Antibody Fv design against the exodeoxyribonuclease VII small subunit

The target was the small subunit of exodeoxyribonuclease VII from Flammeovirgaceae, possibly just one domain of it. The site was mostly helical, with hydrophobic patches among charged side chains.

Target sequence: MKEFMGKQKEKISYESALKELEEIQLALEQNEVPVDELSEKVKRANFLLEYCQDLLHKTEEDVNKILNREGK

Starting Fv: VH: QVQLQESGGGLVQPRGSLKLSCAASGFTSDDQYFNWVRQAPGKGLEWVARINIEPLDYATYYADSVRDRFTISRDDSQSMLYLQMNNLKTEDTGIYYCVRRYRENGPEYWGQGTTLTVSS VL: DIQLTQSPSSLAVSAGEKVTMNCKSSQNLLLSGNGNSNIAWYRQKPGQSPKLLIYWGIFRQSGVPDRFTGSGSGTDFTLTISSVQAEDLAVYYCKQHHPKSTFGGGTKLEIK

All structures and binding outcomes here came from computation, not experiment. Numbering is sequential along each chain. Antibody residues are marked heavy or light, and the rest belong to the target.

At the start, the light chain covered V42, K43, N46 and L49, while heavy CDR-H2 sat near Y51, L55 and K58. Heavy R101 and heavy E104 formed salt bridges with E50 and R44, and both chains hydrogen-bonded to D54. Each round was built on the best design so far and compared with it.

Round 1 tried light L31K in CDR-L1, which was expected to hurt. The leucine had rested against N46 and L49, and the variant could not be placed reliably. A charged lysine probably suited this partly hydrophobic patch less well, and the leucine stayed.

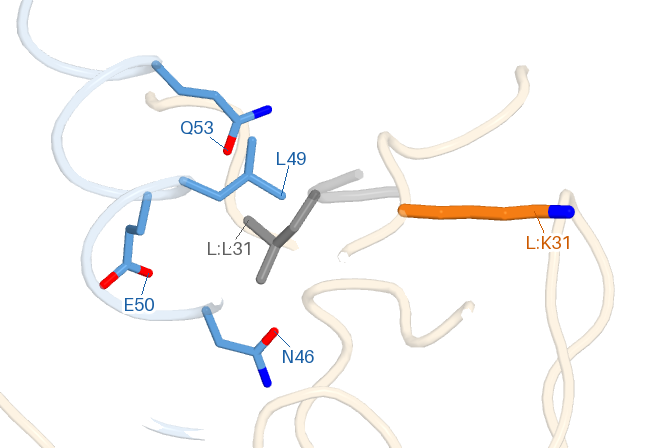
Light L31K near N46, L49, E50 and Q53, with the old side chain gray, the new one orange and target residues blue. These views use one predicted model apiece and draw its polar contacts as dashes; the text follows the consensus of the predictions, so the two can differ.

In round 2, heavy L56I in CDR-H2 was expected to help. Leucine had contacted Y51 and L55, whereas isoleucine contacted Y51, D54 and K58. Its branch near the backbone may have fitted the helix surface better, although light H97 lost its hydrogen bond to D54 and light H98 left H57. This became the best design so far.

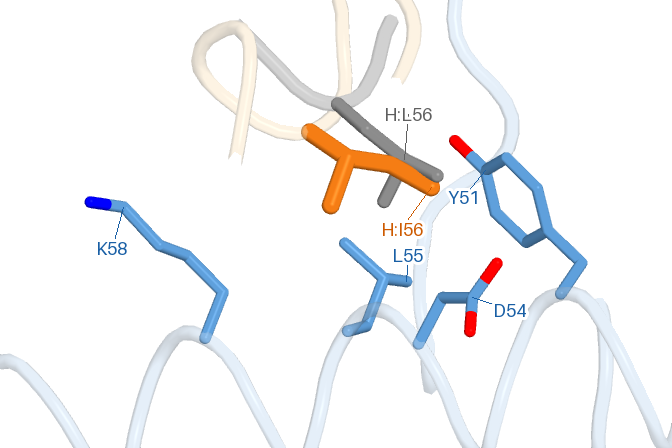
Heavy L56I with Y51, D54, L55 and K58.

Round 3 paired heavy D30K with light Y55H, and the pair was expected to hurt badly. Heavy D30 in CDR-H1 had only grazed G6 and K9, as framework light Y55 had grazed K43. No dependable pose emerged, and such faint contacts did not explain the size of the drop. Neither mutation was kept.

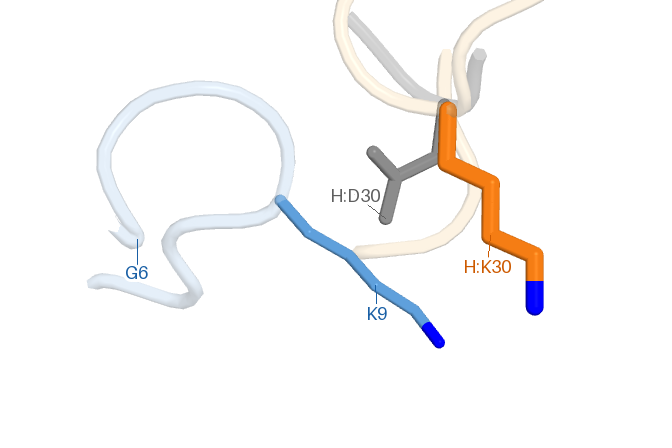
Heavy D30K near G6 and K9.

Heavy F27W/D31F, both in CDR-H1, came in round 4 and was expected to hurt. Heavy position 27 lost its contact with M5, while heavy position 31 traded K9 for E10, I12, F47 and Y51. The pose shifted, heavy P55 left K11, and heavy R103 gained a salt bridge to E10 but came close to the like-charged R44. The new aromatic contacts apparently did not repay the rearrangement, and the pair was dropped.

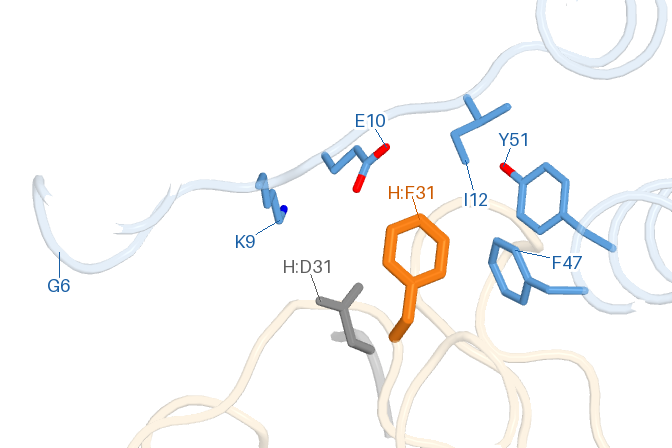
Heavy D31F with G6, K9, E10, I12, F47 and Y51.

Round 5 combined heavy F27E/P55E/R103Y with light F59D, a set expected to hurt severely. Heavy F27 had touched M5, heavy P55 had touched K11, heavy R103 had lain against F47 and Y51, and light F59 had covered V42 and K43. The variant had no trustworthy pose and was discarded. Replacing nonpolar side chains with acids was a plausible cause, but no mutation was tested alone.

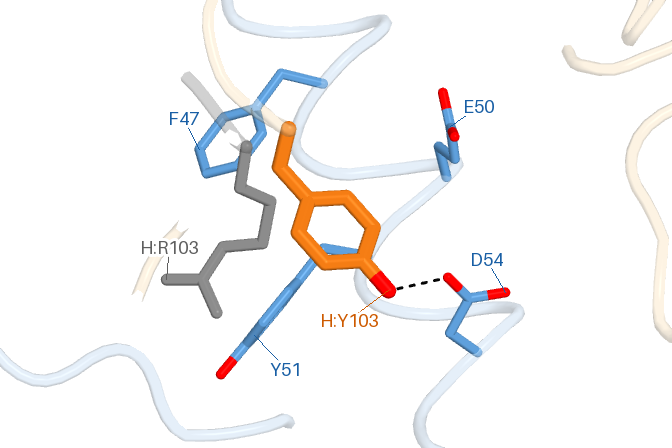
Heavy R103Y near F47, E50, Y51 and D54.

In round 6, heavy D57G with light H97D was expected to make little difference. Glycine gave up a salt bridge to K58 but also removed an acid lying near the target's D62. Light position 97 lost contact with E50. Elsewhere, heavy T60 and heavy Y61 gained hydrogen bonds to H57 and D54, and light W56 reached E50, while heavy I56 left K58 and light P99 left H57. Gains and losses may have cancelled, and the pair was not adopted.

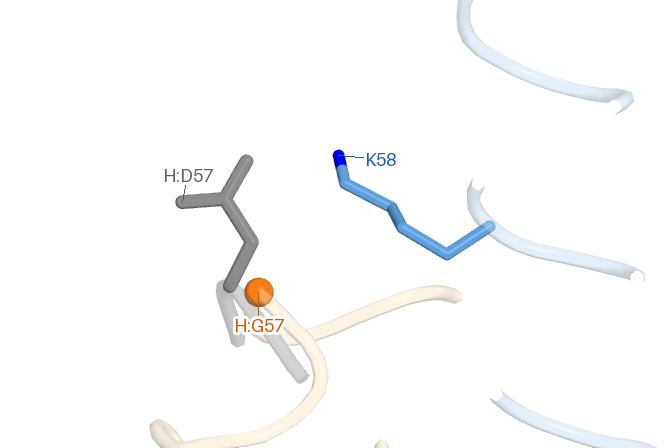
Heavy D57G beside K58.

Round 7 joined heavy N105S to light P99L, and together they were expected to help. In CDR-H3, the shorter serine lost asparagine's contact with K43, which now hydrogen-bonded to light Y55. In CDR-L3, leucine spanned Q53 and H57, where proline had reached only H57. Heavy P55 also met Y51 and heavy Y61 bonded to D54, though heavy I56 left K58 and light H97 left E50. Broader coverage of the helix may have contributed, but the credit could not be divided. Both mutations were carried forward.

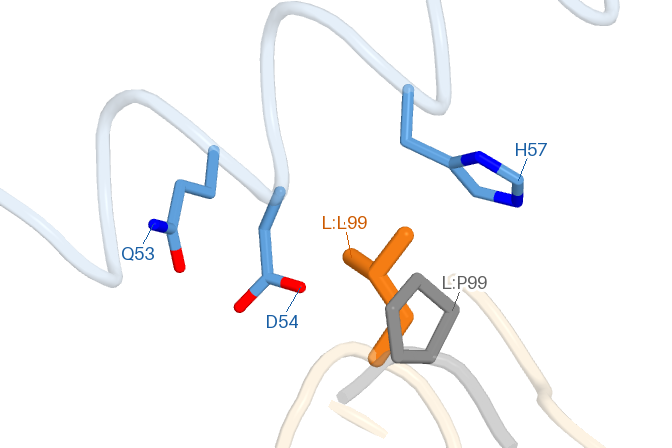
Light P99L with Q53, D54 and H57.

Heavy E54D/E104L, in round 8, was expected to hurt greatly. The glutamates had formed salt bridges, heavy E54 with K9 and heavy E104 with R44, and the latter also lay against F47. The variant could not be positioned with confidence and was set aside. Shortening one acid and removing the other probably disrupted this charge pairing.

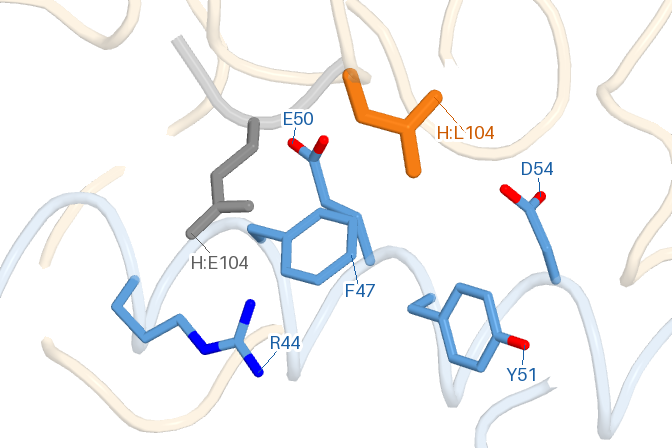
Heavy E104L laid onto the earlier design's pose, near R44, F47, E50, Y51 and D54.

Round 9 made heavy N52G/P55I/I56P/E104Y, which was expected to hurt heavily. It removed the side chain bonding to D54, moved a proline within the CDR-H2 stretch facing K11 and Y51, and took away the acid paired with R44. No reliable pose was found. Either an altered loop shape or lost polar partners could have been responsible, and nothing was kept.

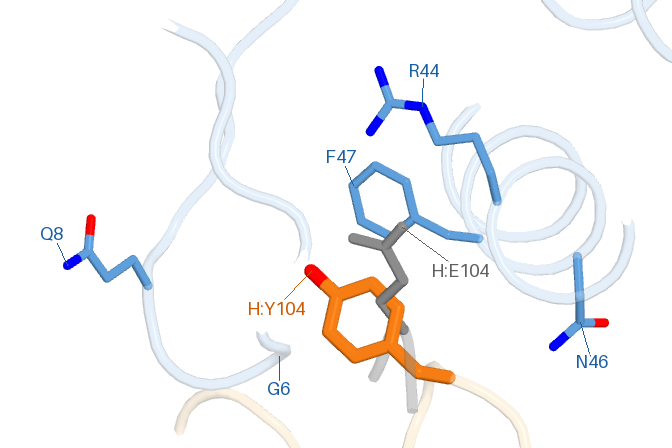
Heavy E104Y with G6, Q8, R44, N46 and F47.

For round 10, heavy I56N/E104D with light Y55W/F59M was expected to hurt substantially. The mutations put a polar residue in place of the isoleucine against Y51, shortened the acid reaching R44, removed the hydroxyl bonding to K43, and replaced the ring over V42. With the pose unresolved, none could be singled out, and all were dropped.

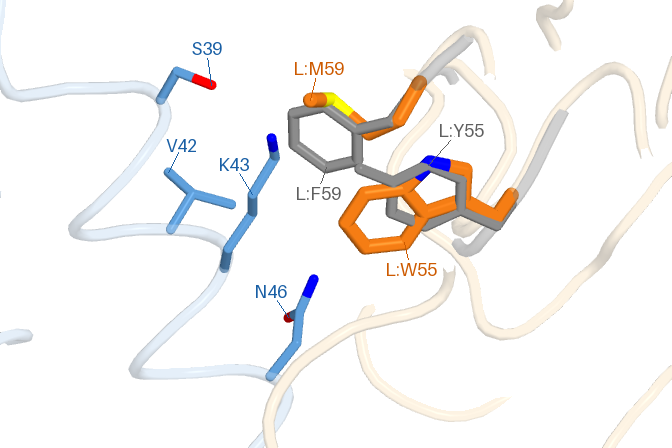
Light F59M and light Y55W laid onto the earlier design's pose, near S39, V42, K43 and N46.

Round 11 tested heavy D57R with light Y55E/W56H/F59L, and the combination was expected to hurt a great deal. Heavy position 57 switched its salt bridge from K58 to D62. Light W56 in CDR-L2 had covered K43, N46, F47 and E50 and hydrogen-bonded to E50, but histidine retained only N46. Light E55 scarcely reached K43, and light L59 lost V42. Shrinking this aromatic cluster probably cost more than the new charge pair returned. The set was discarded.

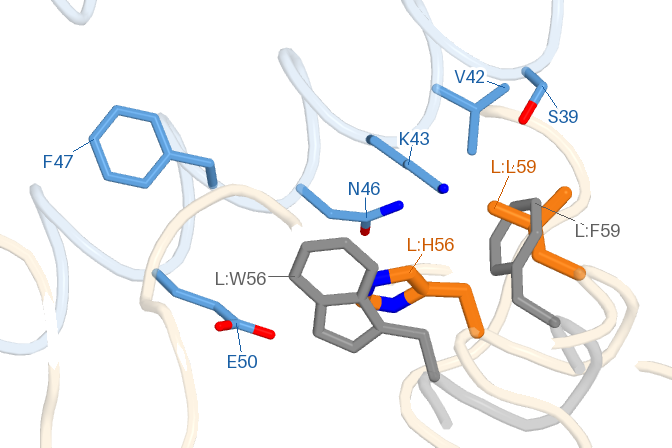
Light W56H and light F59L with S39, V42, K43, N46, F47 and E50.

Round 12 made heavy S29E in CDR-H1, and this was expected to hurt. Serine had brushed K9, glutamate made no lasting contact, and heavy I56 gained L55. These small differences did not account for the result. The serine remained.

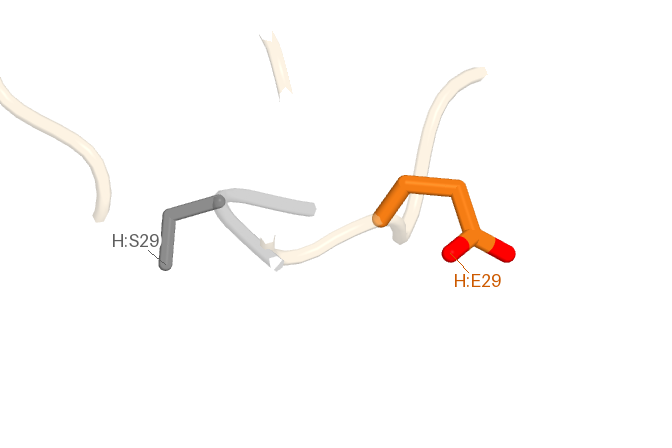
Heavy S29E, with the old binder laid onto the new pose and no target residue close enough to draw.

In round 13, heavy R103K with light N36R was expected to hurt sharply. Arginine at heavy 103 had lain against F47, bonded to the E50 backbone and formed a salt bridge with D54. Lysine touched F47 and Y51 but made neither polar link. Light position 36 stayed at the fringe of V42 and N46, and light L31 left N46. The lost links were a likely cause, suggesting that positive charge alone was insufficient at heavy 103. The pair was not retained.

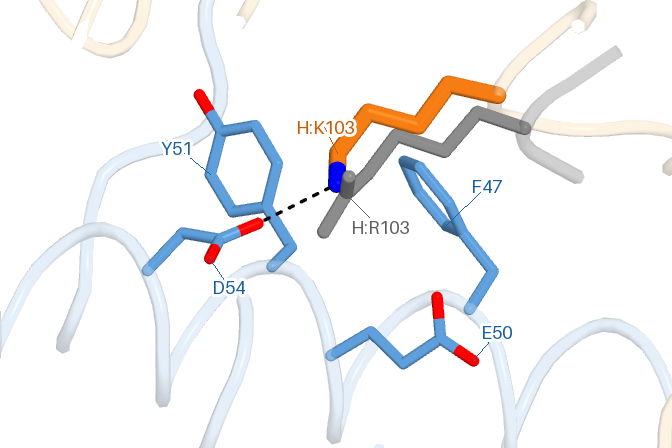
Heavy R103K with F47, E50, Y51 and D54.

Light L31I/N38K/W56N/L99H followed in round 14 and was expected to hurt markedly. Light I31 kept L49 but lost N46, and light N56 kept only N46. Light positions 38 and 56 both lost hydrogen bonds to E50, while light H99 still touched Q53 and H57. In the shifted pose, heavy R50 paired with D54, light N36 bonded to N46 and light H97 bonded to E50. These gains apparently could not replace what was lost, and the set was dropped.

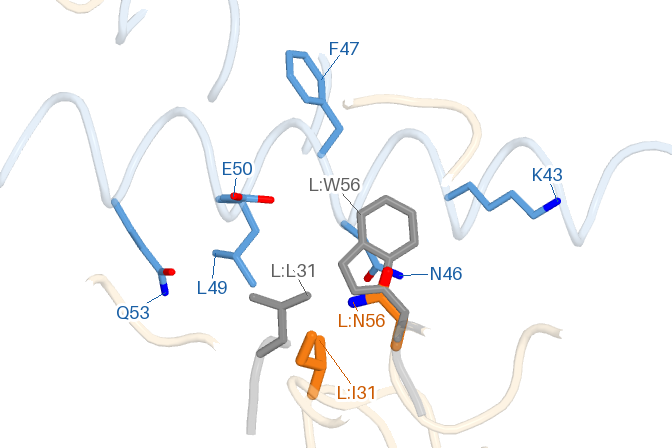
Light W56N and light L31I with K43, N46, F47, L49, E50 and Q53.

Round 15 tried heavy P55A, which was expected to be roughly neutral. Alanine kept Y51 and lost K11, while heavy I56 gained L55 and light N36 bonded to N46. The proline ring seemed dispensable, but without a gain it stayed.

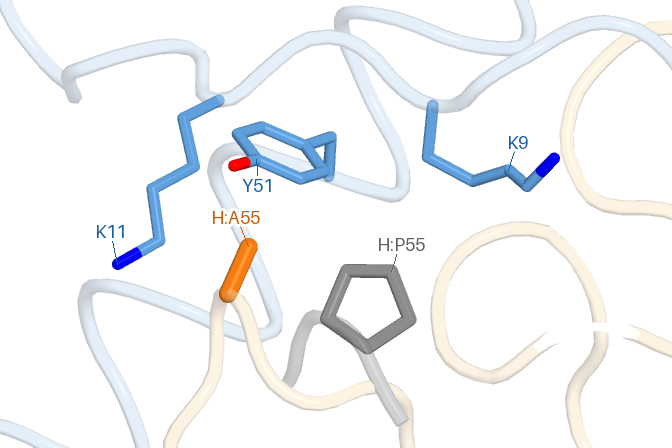
Heavy P55A near K9, K11 and Y51.

Round 16 put heavy E54W/D57W/R103L together with light W56Y and was expected to hurt considerably. The new tryptophans touched K9 and K58 but could not form the old salt bridges. Heavy L103 kept F47 without the links to E50 and D54. Light Y56 kept N46 and the hydrogen bond to E50 but lost K43 and F47, and the pose moved. Nonpolar bulk seemed a poor substitute for so much polar pairing, and none of it was kept.

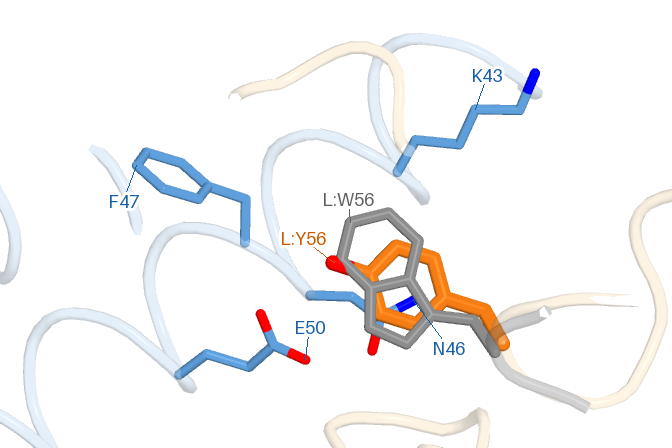
Light W56Y with K43, N46, F47 and E50.

In round 17, heavy D57G/R103Y with light N34F/G35L was expected to help. Light positions 34 and 35 in CDR-L1 had made no stable contact. Now phenylalanine reached Q25 and L28, leucine reached Q25, A45 and L49, and light S32 hydrogen-bonded to Q25. Heavy Y103 lay against F47, E50 and Y51, kept the bond to the E50 backbone, and replaced the D54 salt bridge with a hydrogen bond. Heavy G57 gave up the K58 salt bridge, while the heavy P55 backbone bonded to K11 and light L31 left N46.

Extending the interface onto another helical stretch was a plausible source of the gain, though no mutation was isolated. Heavy R103Y had also been in round 5, so that loss may have come from its companions. The whole set was carried forward.

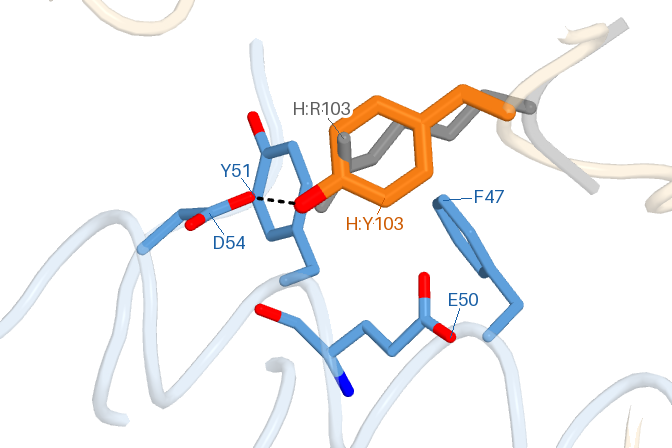
Heavy R103Y with F47, E50, Y51 and D54.

Round 18 brought heavy Y33D/P55A with light L35I/H98S, expected to leave binding about unchanged. Heavy position 33, previously just skimming E50, now put a like charge beside it, while heavy R50 gained a salt bridge to E50. Heavy A55 kept the backbone bond to K11, and light I35 exchanged L49 for L28. Light S98 lost histidine's bond to Q53, and the bonds from heavy Y61 to D54 and light W56 to E50 also disappeared. The contacts did not clearly explain the even result, and the set was not adopted.

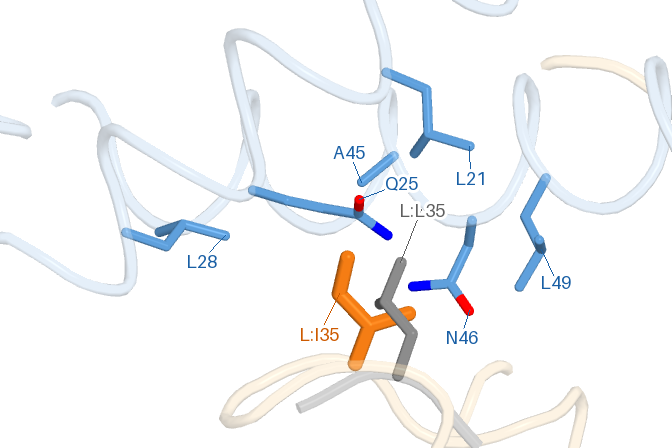
Light L35I with L21, Q25, L28, A45, N46 and L49.

The best design overall came from round 17 and carried heavy L56I/D57G/R103Y/N105S and light N34F/G35L/P99L. It was predicted to bind far better than the start, with moderate confidence in the modelled interface.

Final Fv: VH: QVQLQESGGGLVQPRGSLKLSCAASGFTSDDQYFNWVRQAPGKGLEWVARINIEPIGYATYYADSVRDRFTISRDDSQSMLYLQMNNLKTEDTGIYYCVRRYYESGPEYWGQGTTLTVSS VL: DIQLTQSPSSLAVSAGEKVTMNCKSSQNLLLSGFLNSNIAWYRQKPGQSPKLLIYWGIFRQSGVPDRFTGSGSGTDFTLTISSVQAEDLAVYYCKQHHLKSTFGGGTKLEIK

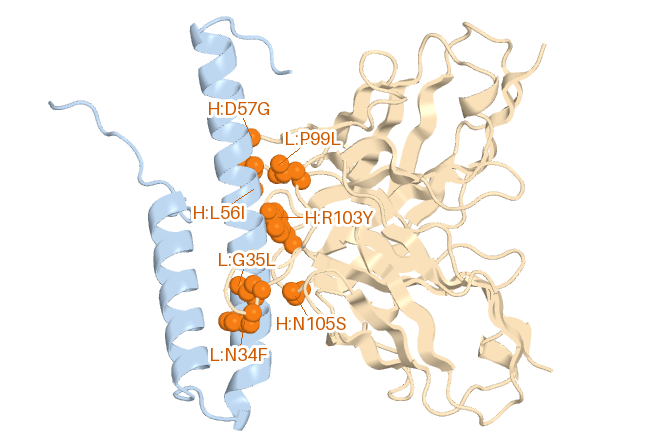
The final complex, with the target pale blue, the binder pale orange and side chains that differ from the start as orange spheres.

The predictions favored aromatic and hydrophobic cover along the helices, with well-placed polar partners for the charged residues. On the light chain, this meant tryptophan at 56 across K43, N46 and F47, phenylalanine at 59 over V42, and tyrosine at 55 bonding to K43. It also meant leucine at 31 against L49, nonpolar side chains at 34 and 35 toward Q25, L28 and A45, and leucine at 99 over Q53 and H57. On the heavy chain, isoleucine at 56 suited Y51, and tyrosine at 103 combined ring contact with hydrogen bonding. E50 was met by heavy R101, light N38 and light W56, D54 by heavy N52, Y61 and Y103, and R44 by heavy E104. Heavy 55 tolerated alanine, and the salt bridge to K58 appeared optional.

The predictions disfavored lysine at light 31 and glutamate at heavy 29. They also went against smaller side chains at light 56, replacing heavy E104, and residues at heavy 103 that lost the links to E50 and D54, although these were tested only alongside other mutations.